# Designing a minibinder for a Pseudomonas DUF6957 protein

The target is a DUF6957 domain-containing protein from Pseudomonas, or possibly one domain of it.

Target sequence: MNLAGLVELLSGGERLPGCELAHSDAVALVGFYFPGRAYCLVADWTVVDIAVSPRQLKAVVRRGVTPTLVNALCVIHDSKGRFPRGHWVRTSLGVSFTHDCLFETKNTVYVLMGPGRRVRTDLDVAQSLY

The starting minibinder, 82 residues long: QRLSYEEVLRMDEEDGGGHTEAIAEIRRMIRRERAAIAEAAAAGIDVTPEDVRLYSGFPANPADAAPNIELHRELRELQELQ

Backbone model:
Amino acid sequence: MNLAGLVELLSGGERLPGCELAHSDAVALVGFYFPGRAYCLVADWTVVDIAVSPRQLKAVVRRGVTPTLVNALCVIHDSKGRFPRGHWVRTSLGVSFTHDCLFETKNTVYVLMGPGRRVRTDLDVAQSLY
Amino acid sequence: QRLSYEEVLRMDEEDGGGHTEAIAEIRRMIRRERAAIAEAAAAGIDVTPEDVRLYSGFPANPADAAPNIELHRELRELQELQ
């Protein structure tokens, strides 16, 4: 197992500001662009891009998703009460990522609140931790 | 091929230490898991750390499309294409 890859996933990558709005304004933002969708405000987040082969890429595209997920260590508020405040979430693969903070999956739009990171990692490294 | 978070701590020690930010992240993940297990126990639900890694936010009902369960399936399907 490659310790360098683990270290990169855990603490590396690009620092991003995320959503800098107050929580009520963030709720309004997601409601405007994704009306009627379940949403979840999260903090301490990492956007994880999985390095994939062309064959793997074709498979995810066929499913309507991207090889990207979010690992978030702090749930602030889930619109449907599925994820208690203070818990974590690891998302399914994303459909879209817009406005520098709206990470859409098939089931939920995650609002990435405050500072976080974006990391590219190999599949085996992600599977070792998640 | 999942690693326990304790194995990652040992790997850092065997490499001589110095990965302070990565270890802090692992310790945050451990703290969240332990808190979730304690909350489940207080509610009368006995779960393992592995159960916690599969379920986001602890409903004990895995039949719902919990994100972490879906992610695990998606990553496994990608692994099968390697």
């Amino acid at each position: 197992m490659n310790l360098a890859g683990l270290v990169e996933l855990l603490s590396g990558g690009e620092r991003l500001p995320g959503c800098e709005l107050a929580h009520s304004d963030a709720v309004a933002l997601v409601g405007f662009y994704f009306p009627g969708r379940a949403y979840c405000l999260v903090a301490d987040w990492t956007v994880v891009d999985i390095a994939v082969s062309p064959r793997q890429l074709k498979a995810v595209v066929r499913r309507g998703v991207t090889p990207t997920l979010v690992n978030a260590l702090c749930v602030i508020h889930d619109s449907k009460g599925r994820f208690p405040r203070g818990h974590w979430v690891r998302t399914s693969l994303g459909v879209s990522f817009t406005h520098d903070c709206l990470f859409e999956t098939k089931n939920t739009v995650y609002v990435l609140m405050g500072p976080g990171r974006r990391v590219r990692t190999d599949l085996d490294v992600a599977q070792s931790l998640y | 091929q999942r690693l326990s978070y304790e194995e990652v701590l040992r790997m850092d020690e065997e490499d001589g230490g110095g990965h302070t930010e990565a270890i802090a992240e692992i310790r945050r993940m451990i703290r969240r898991e332990r808190a979730a297990i304690a909350e489940a126990a207080a509610a009368g639900i006995d779960v393992t750390p592995e159960d916690v890694r599969l379920y986001s936010g602890f409903p004990a009902n895995p039949a719902d499309a919990a994100p972490n369960i879906e992610l695990h399936r998606e990553l496994r399907e990608l692994q099968e294409l390697q």

The target's site spans an N-terminal helix (Leu3, Val7, Leu10), strand residues (Arg15, Leu73, Arg117), a loop from Arg82 to Leu93, a helix around Gln56, and the C-terminal stretch ending at Tyr130. Every structure and effect on binding here is computed, not measured. Each trial makes replacements in the running best, initially the starting binder.

## Trial 1

Q: Binder Glu21 forms a salt bridge with target Arg15. Does Glu21Ser sacrifice binding strength?

A: Yes, predicted strength falls sharply. The binder cannot be placed reliably, but serine is short and uncharged, so losing the salt bridge is the likely cause.

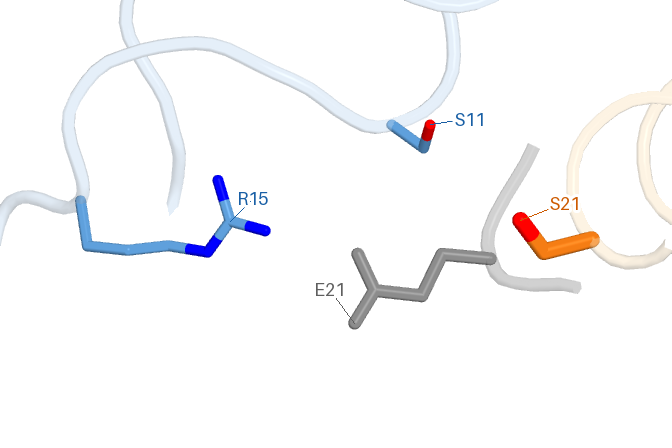
Glu21Ser near target Ser11 and Arg15, with the old side chain gray, the new one orange and target residues blue. Here and below, any dashes link polar atoms that lie close in one sampled model; some don't hold up in repeat predictions, and the text doesn't count them.

## Trial 2

Q: Binder Leu3 touches target Leu6 and Ser128, Leu75 touches target Leu123 and Gln127, and Leu81 touches target Gln56. Judge the Leu3His/Leu75Ser/Leu81Tyr variant: does binding drop?

A: Yes, predicted binding drops steeply, and no dependable complex emerges. More polar side chains probably weaken the packing, though no single replacement can be blamed.

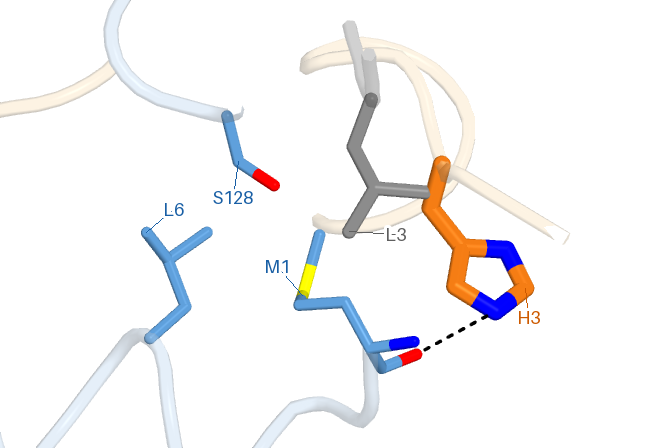
Leu3His near target Met1, Leu6 and Ser128.

## Trial 3

Q: Binder Tyr5 grazes target Arg90 and Leu129, Pro67 rests on target Phe83, Val89 and Thr91, and Glu70 meets target Ser92. Is Tyr5Leu/Pro67Ala/Glu70Arg beneficial, detrimental, or neutral?

A: Strongly detrimental in the prediction, leaving the binder's placement uncertain. Losing the proline ring or reversing a charge may spoil the fit against the target loop, but the three effects are not separated.

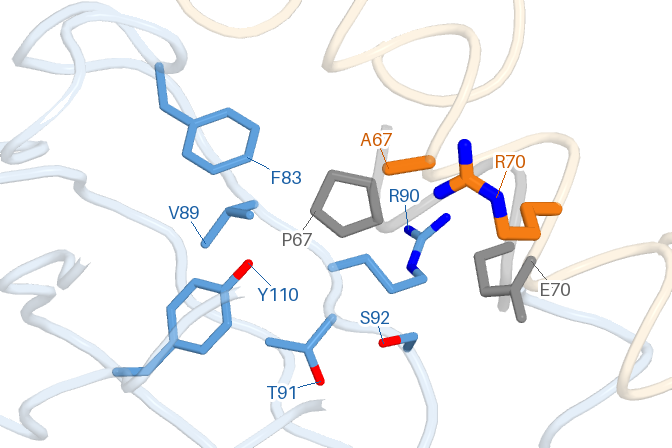
Pro67Ala and Glu70Arg near target Phe83, Val89, Thr91 and Ser92.

## Trial 4

Q: Binder Met11 touches target Met1, Leu3 and Leu6; Glu25 touches target Leu10 and pairs with target Arg117; Leu81 meets target Gln56. How does Met11Leu/Glu25Arg/Leu81Gln alter recognition of the target?

A: Predicted recognition worsens greatly, with no trustworthy arrangement to inspect. Repulsion between binder Arg25 and target Arg117 is plausible, although the other replacements may contribute.

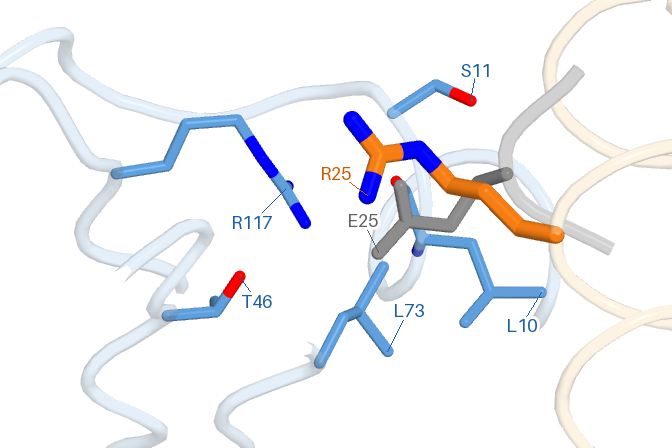
Glu25Arg near target Leu10, Leu73 and Arg117.

## Trial 5

Q: Binder Asp12 only brushes target Leu3. Does Asp12Leu sacrifice binding strength?

A: No, predicted strength improves greatly, making this the running best. Leu12 settles against target Leu3, a nonpolar neighbour that probably suits leucine better than a carboxylate. Elsewhere, binder Asp64 reaches target Arg82, while some other contacts lapse.

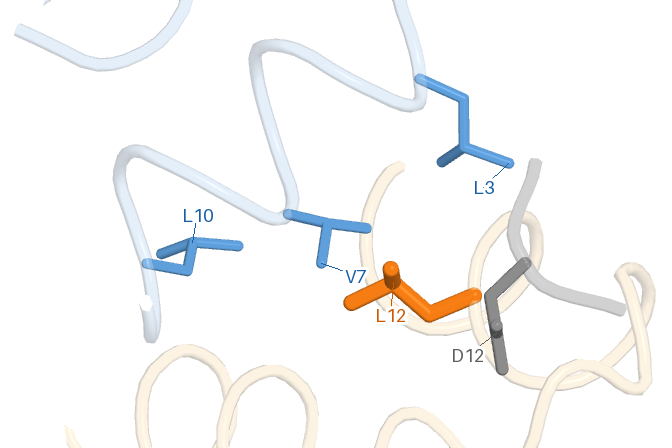
Asp12Leu near target Leu3, Val7 and Leu10.

## Trial 6

Q: Binder His72 hydrogen-bonds to the backbone of target Tyr130. Judge the His72Arg variant: does binding drop?

A: No, predicted binding holds steady. Arginine makes the same bond, suggesting that either donor serves. The running best keeps histidine.

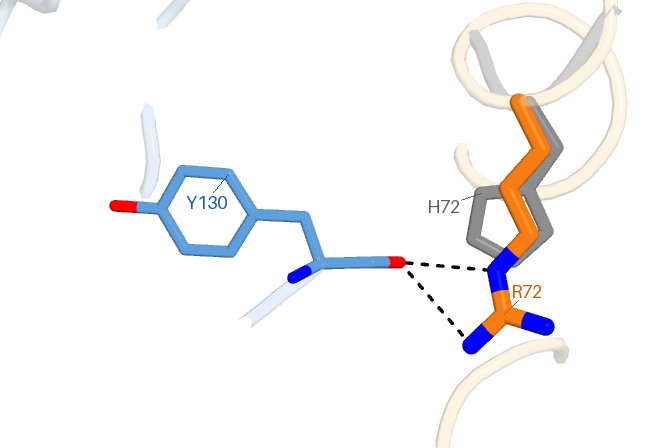
His72Arg near target Tyr130.

## Trial 7

Q: Binder Gln79 lies against target Gln127. Which label fits Gln79Arg: beneficial, detrimental, or neutral?

A: Neutral, as modelled, and it is not kept. Arginine hydrogen-bonds to target Gln127, but competition from water may leave that bond worth little.

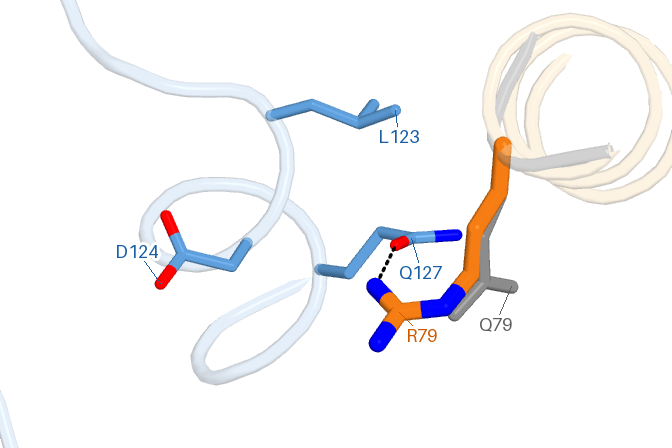
Gln79Arg near target Leu123, Asp124 and Gln127.

## Trial 8

Q: Binder Ser56, in a loop, hydrogen-bonds to the backbone of target Trp88. How does Ser56Asp alter recognition?

A: Predicted recognition is essentially unchanged, and serine stays. Aspartate trades the bond for contact with target Val89, so the bond appears dispensable.

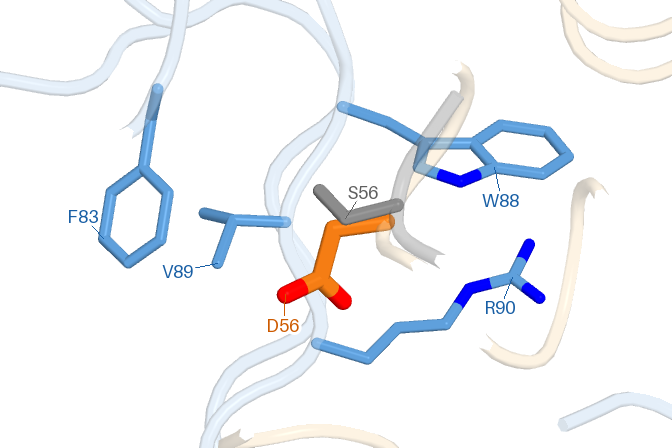
Ser56Asp near target Trp88, Val89 and Arg90.

## Trial 9

Q: Binder Gly57, in the same loop, scarcely reaches target His87. Does Gly57Pro sacrifice binding strength?

A: No, predicted strength improves, and the replacement joins the running best. Proline nestles against target Phe83, His87 and Val89, while binder Tyr5, Glu33 and Arg53 gain contact with target Trp88. The ring adds nonpolar surface and probably stiffens the loop.

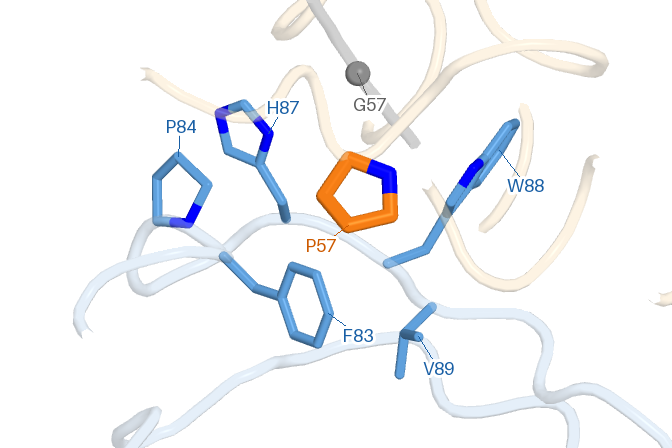
Gly57Pro near target Phe83, His87, Trp88 and Val89.

## Trial 10

Q: Binder Arg73 sits near another positive charge, target Arg63. Judge the Arg73Lys variant: does binding drop?

A: No, computed binding holds steady, and arginine stays. Lysine makes no lasting target contact but is still positive, which may explain why little changes.

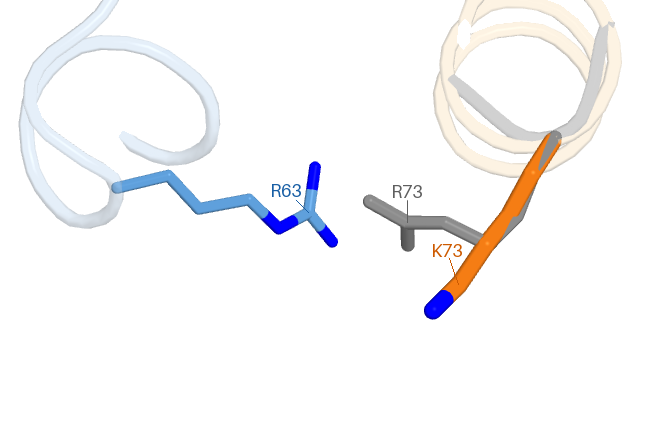
Arg73Lys near target Arg63.

## Trial 11

Q: Binder Arg32 hydrogen-bonds to the backbone of target Leu73 and, like binder Ser56, touches target Trp88. Binder Phe58 skims target Arg82 and His87. Is Arg32Leu/Ser56Gly/Phe58Asn beneficial, detrimental, or neutral?

A: Beneficial in the prediction, so all three enter the running best. Leu32 lies against target Leu73 and Trp88, while binder Gly56 and Asn58 make only glancing contact. Binder Arg28 gains a salt bridge to target Asp44, and Pro57 reaches target Trp88. Leucine plausibly suits this nonpolar patch, but the credit belongs to the set.

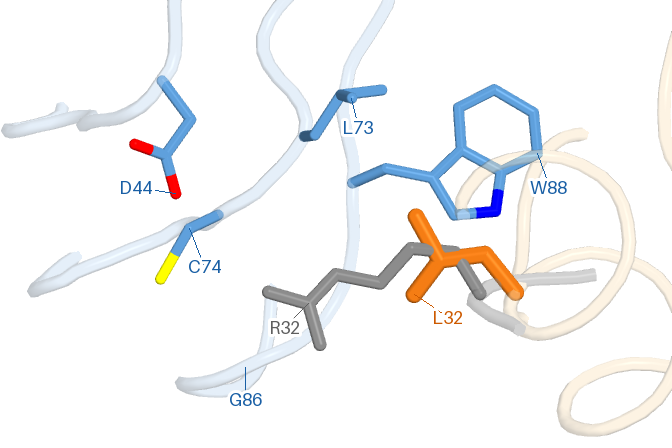
Arg32Leu near target Asp44, Leu73 and Trp88.

## Trial 12

Q: Binder Gly56 grazes target Trp88; Leu71 sits against target Leu69 and Arg90 through Ser92; Leu78 meets target Gln56 and Val60. How does Gly56Pro/Leu71Arg/Leu78Met alter recognition?

A: Predicted recognition worsens. Arg71 hydrogen-bonds to the target backbone at Arg90 and Tyr130, and Met78 also reaches target Leu123. However, binder Pro56 has no stable contact, and binder Arg53 and His72 lose their bonds to the target backbone. Putting a charge into leucine's niche may be costly, though that effect is not isolated.

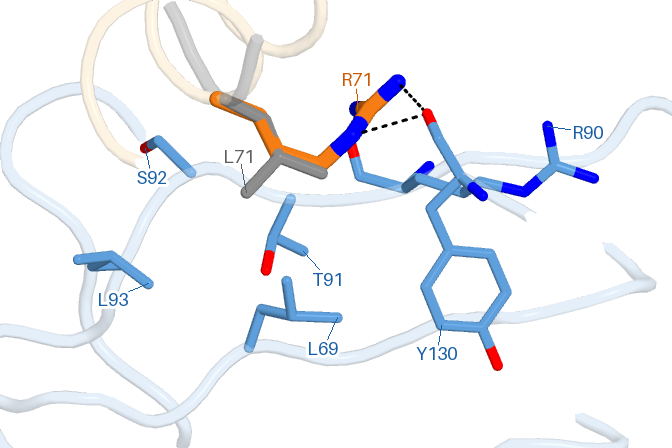
Leu71Arg near target Leu69, Arg90, Thr91 and Tyr130.

## Trial 13

Q: Binder Arg53 hydrogen-bonds to the backbone of target Ser128. Does Arg53His sacrifice binding strength?

A: No, predicted strength is preserved. Histidine leans on target Tyr130 and binder Tyr5 bonds to target Arg90, perhaps offsetting the lost bond. The running best keeps arginine.

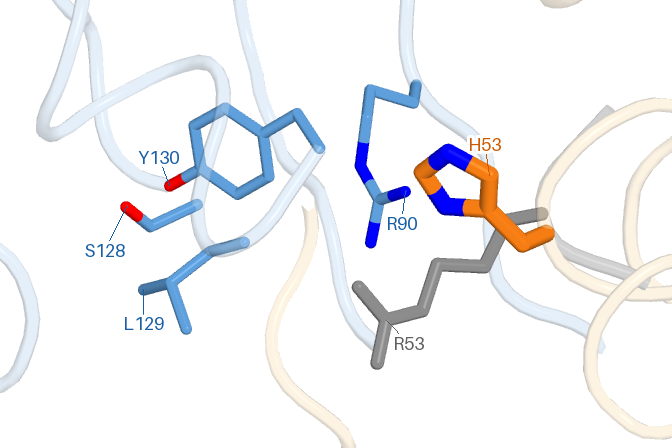
Arg53His near target Arg90, Ser128 and Tyr130.

## Trial 14

Q: The binder's last residue, Gln82, lightly touches target Gln56 and Leu123. Judge the Gln82Arg variant: does binding drop?

A: No, modelled binding holds steady, and glutamine stays. Arginine merely brushes target Arg55 and Gln56, so this position seems peripheral.

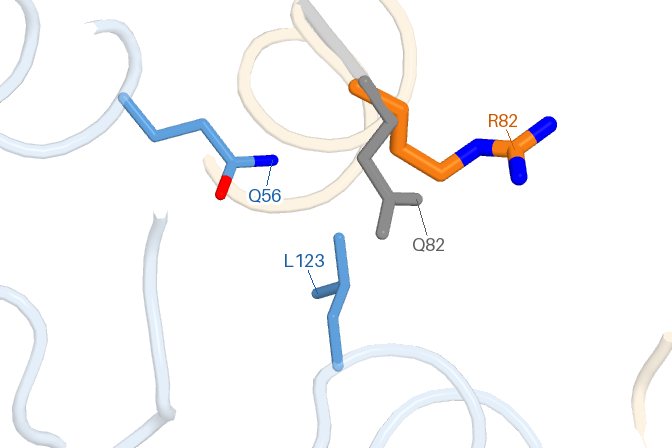
Gln82Arg near target Gln56 and Leu123.

## Trial 15

Q: Binder Ile26 touches target Leu10, Glu77 forms a salt bridge with target Arg63, and Leu81 meets target Arg55 and Gln56. Is Ile26Lys/Glu77Tyr/Leu81Phe beneficial, detrimental, or neutral?

A: Detrimental, as predicted. All three keep their neighbours and Phe81 adds target Ala59, but the salt bridge disappears and binder Leu3 leaves target Ser128. Those losses, or lysine's charge beside target Leu10, could be responsible.

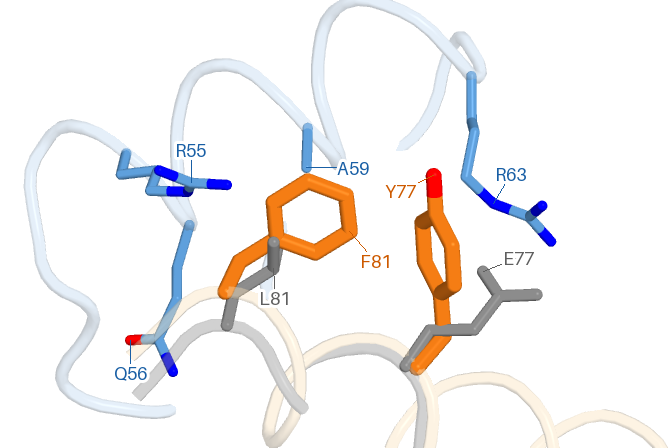
Leu81Phe and Glu77Tyr near target Arg55, Gln56, Ala59 and Arg63.

## Trial 16

Q: Binder Leu3 touches target Ser128, and their backbones share a hydrogen bond. How does Leu3Pro alter recognition?

A: Predicted recognition is about the same, so leucine stays. Proline cannot donate a backbone hydrogen bond, but it touches target Met1 and Ser128. New contacts from binder Arg2 to target Ser128 and Tyr130 may also compensate.

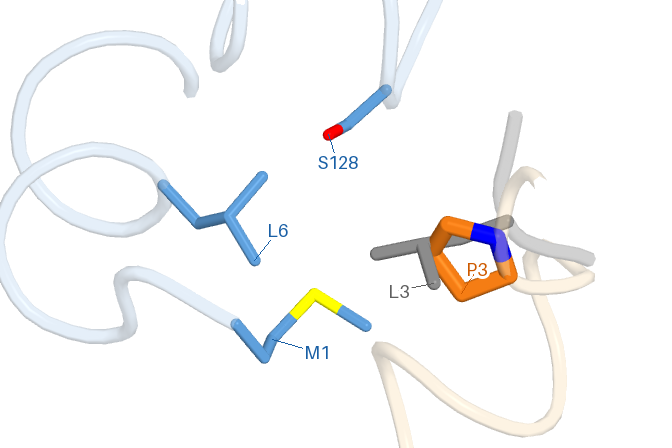
Leu3Pro near target Met1, Leu6 and Ser128.

## Trial 17

Q: Binder Arg28 forms a salt bridge with target Asp44 and touches target Leu73. Does Arg28Ile sacrifice binding strength?

A: No, predicted strength is preserved, though the replacement is not kept. Isoleucine retains only the contact with target Leu73, suggesting that this salt bridge adds little.

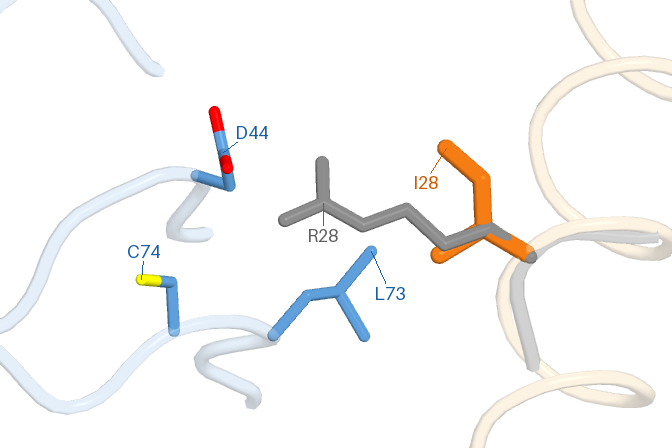
Arg28Ile near target Asp44, Leu73 and Cys74.

## What this target wants from a binder

The best design overall carries Asp12Leu/Arg32Leu/Ser56Gly/Gly57Pro/Phe58Asn. Its interface is confidently modelled, and it is predicted to bind far better than the start.

Final sequence: QRLSYEEVLRMLEEDGGGHTEAIAEIRRMIRLERAAIAEAAAAGIDVTPEDVRLYGPNPANPADAAPNIELHRELRELQELQ

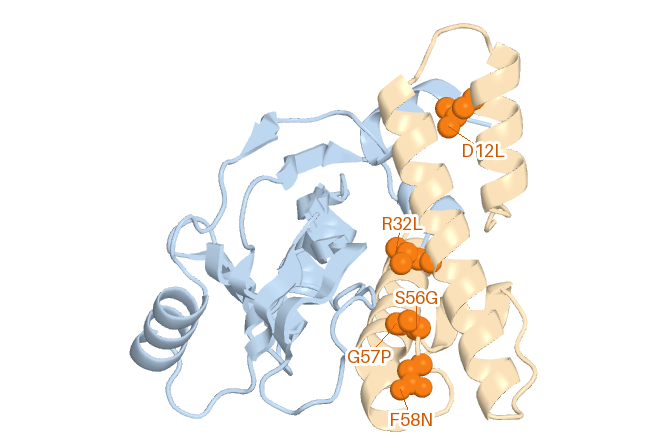
The final complex, with the target pale blue, the binder pale orange and side chains that differ from the start as orange spheres.

The predictions favor nonpolar side chains facing the target's nonpolar patches: binder Leu12 against target Leu3, and binder Pro57 against target His87 and Trp88. Grouped replacements give less direct support for leucine at binder positions 32, 71 and 75, isoleucine at 26 and proline at 67.

They also favor acidic residues opposite target arginines, most clearly binder Glu21 facing Arg15, and possibly Glu25 facing Arg117 and Glu77 facing Arg63. Binder positions 3, 28, 53, 56, 72, 73, 79 and 82 each tolerate the single replacement tried.

The predictions argue against removing Glu21 and, more tentatively, against putting charged or small polar residues where nonpolar ones pack. An extra hydrogen bond alone does not ensure better predicted binding.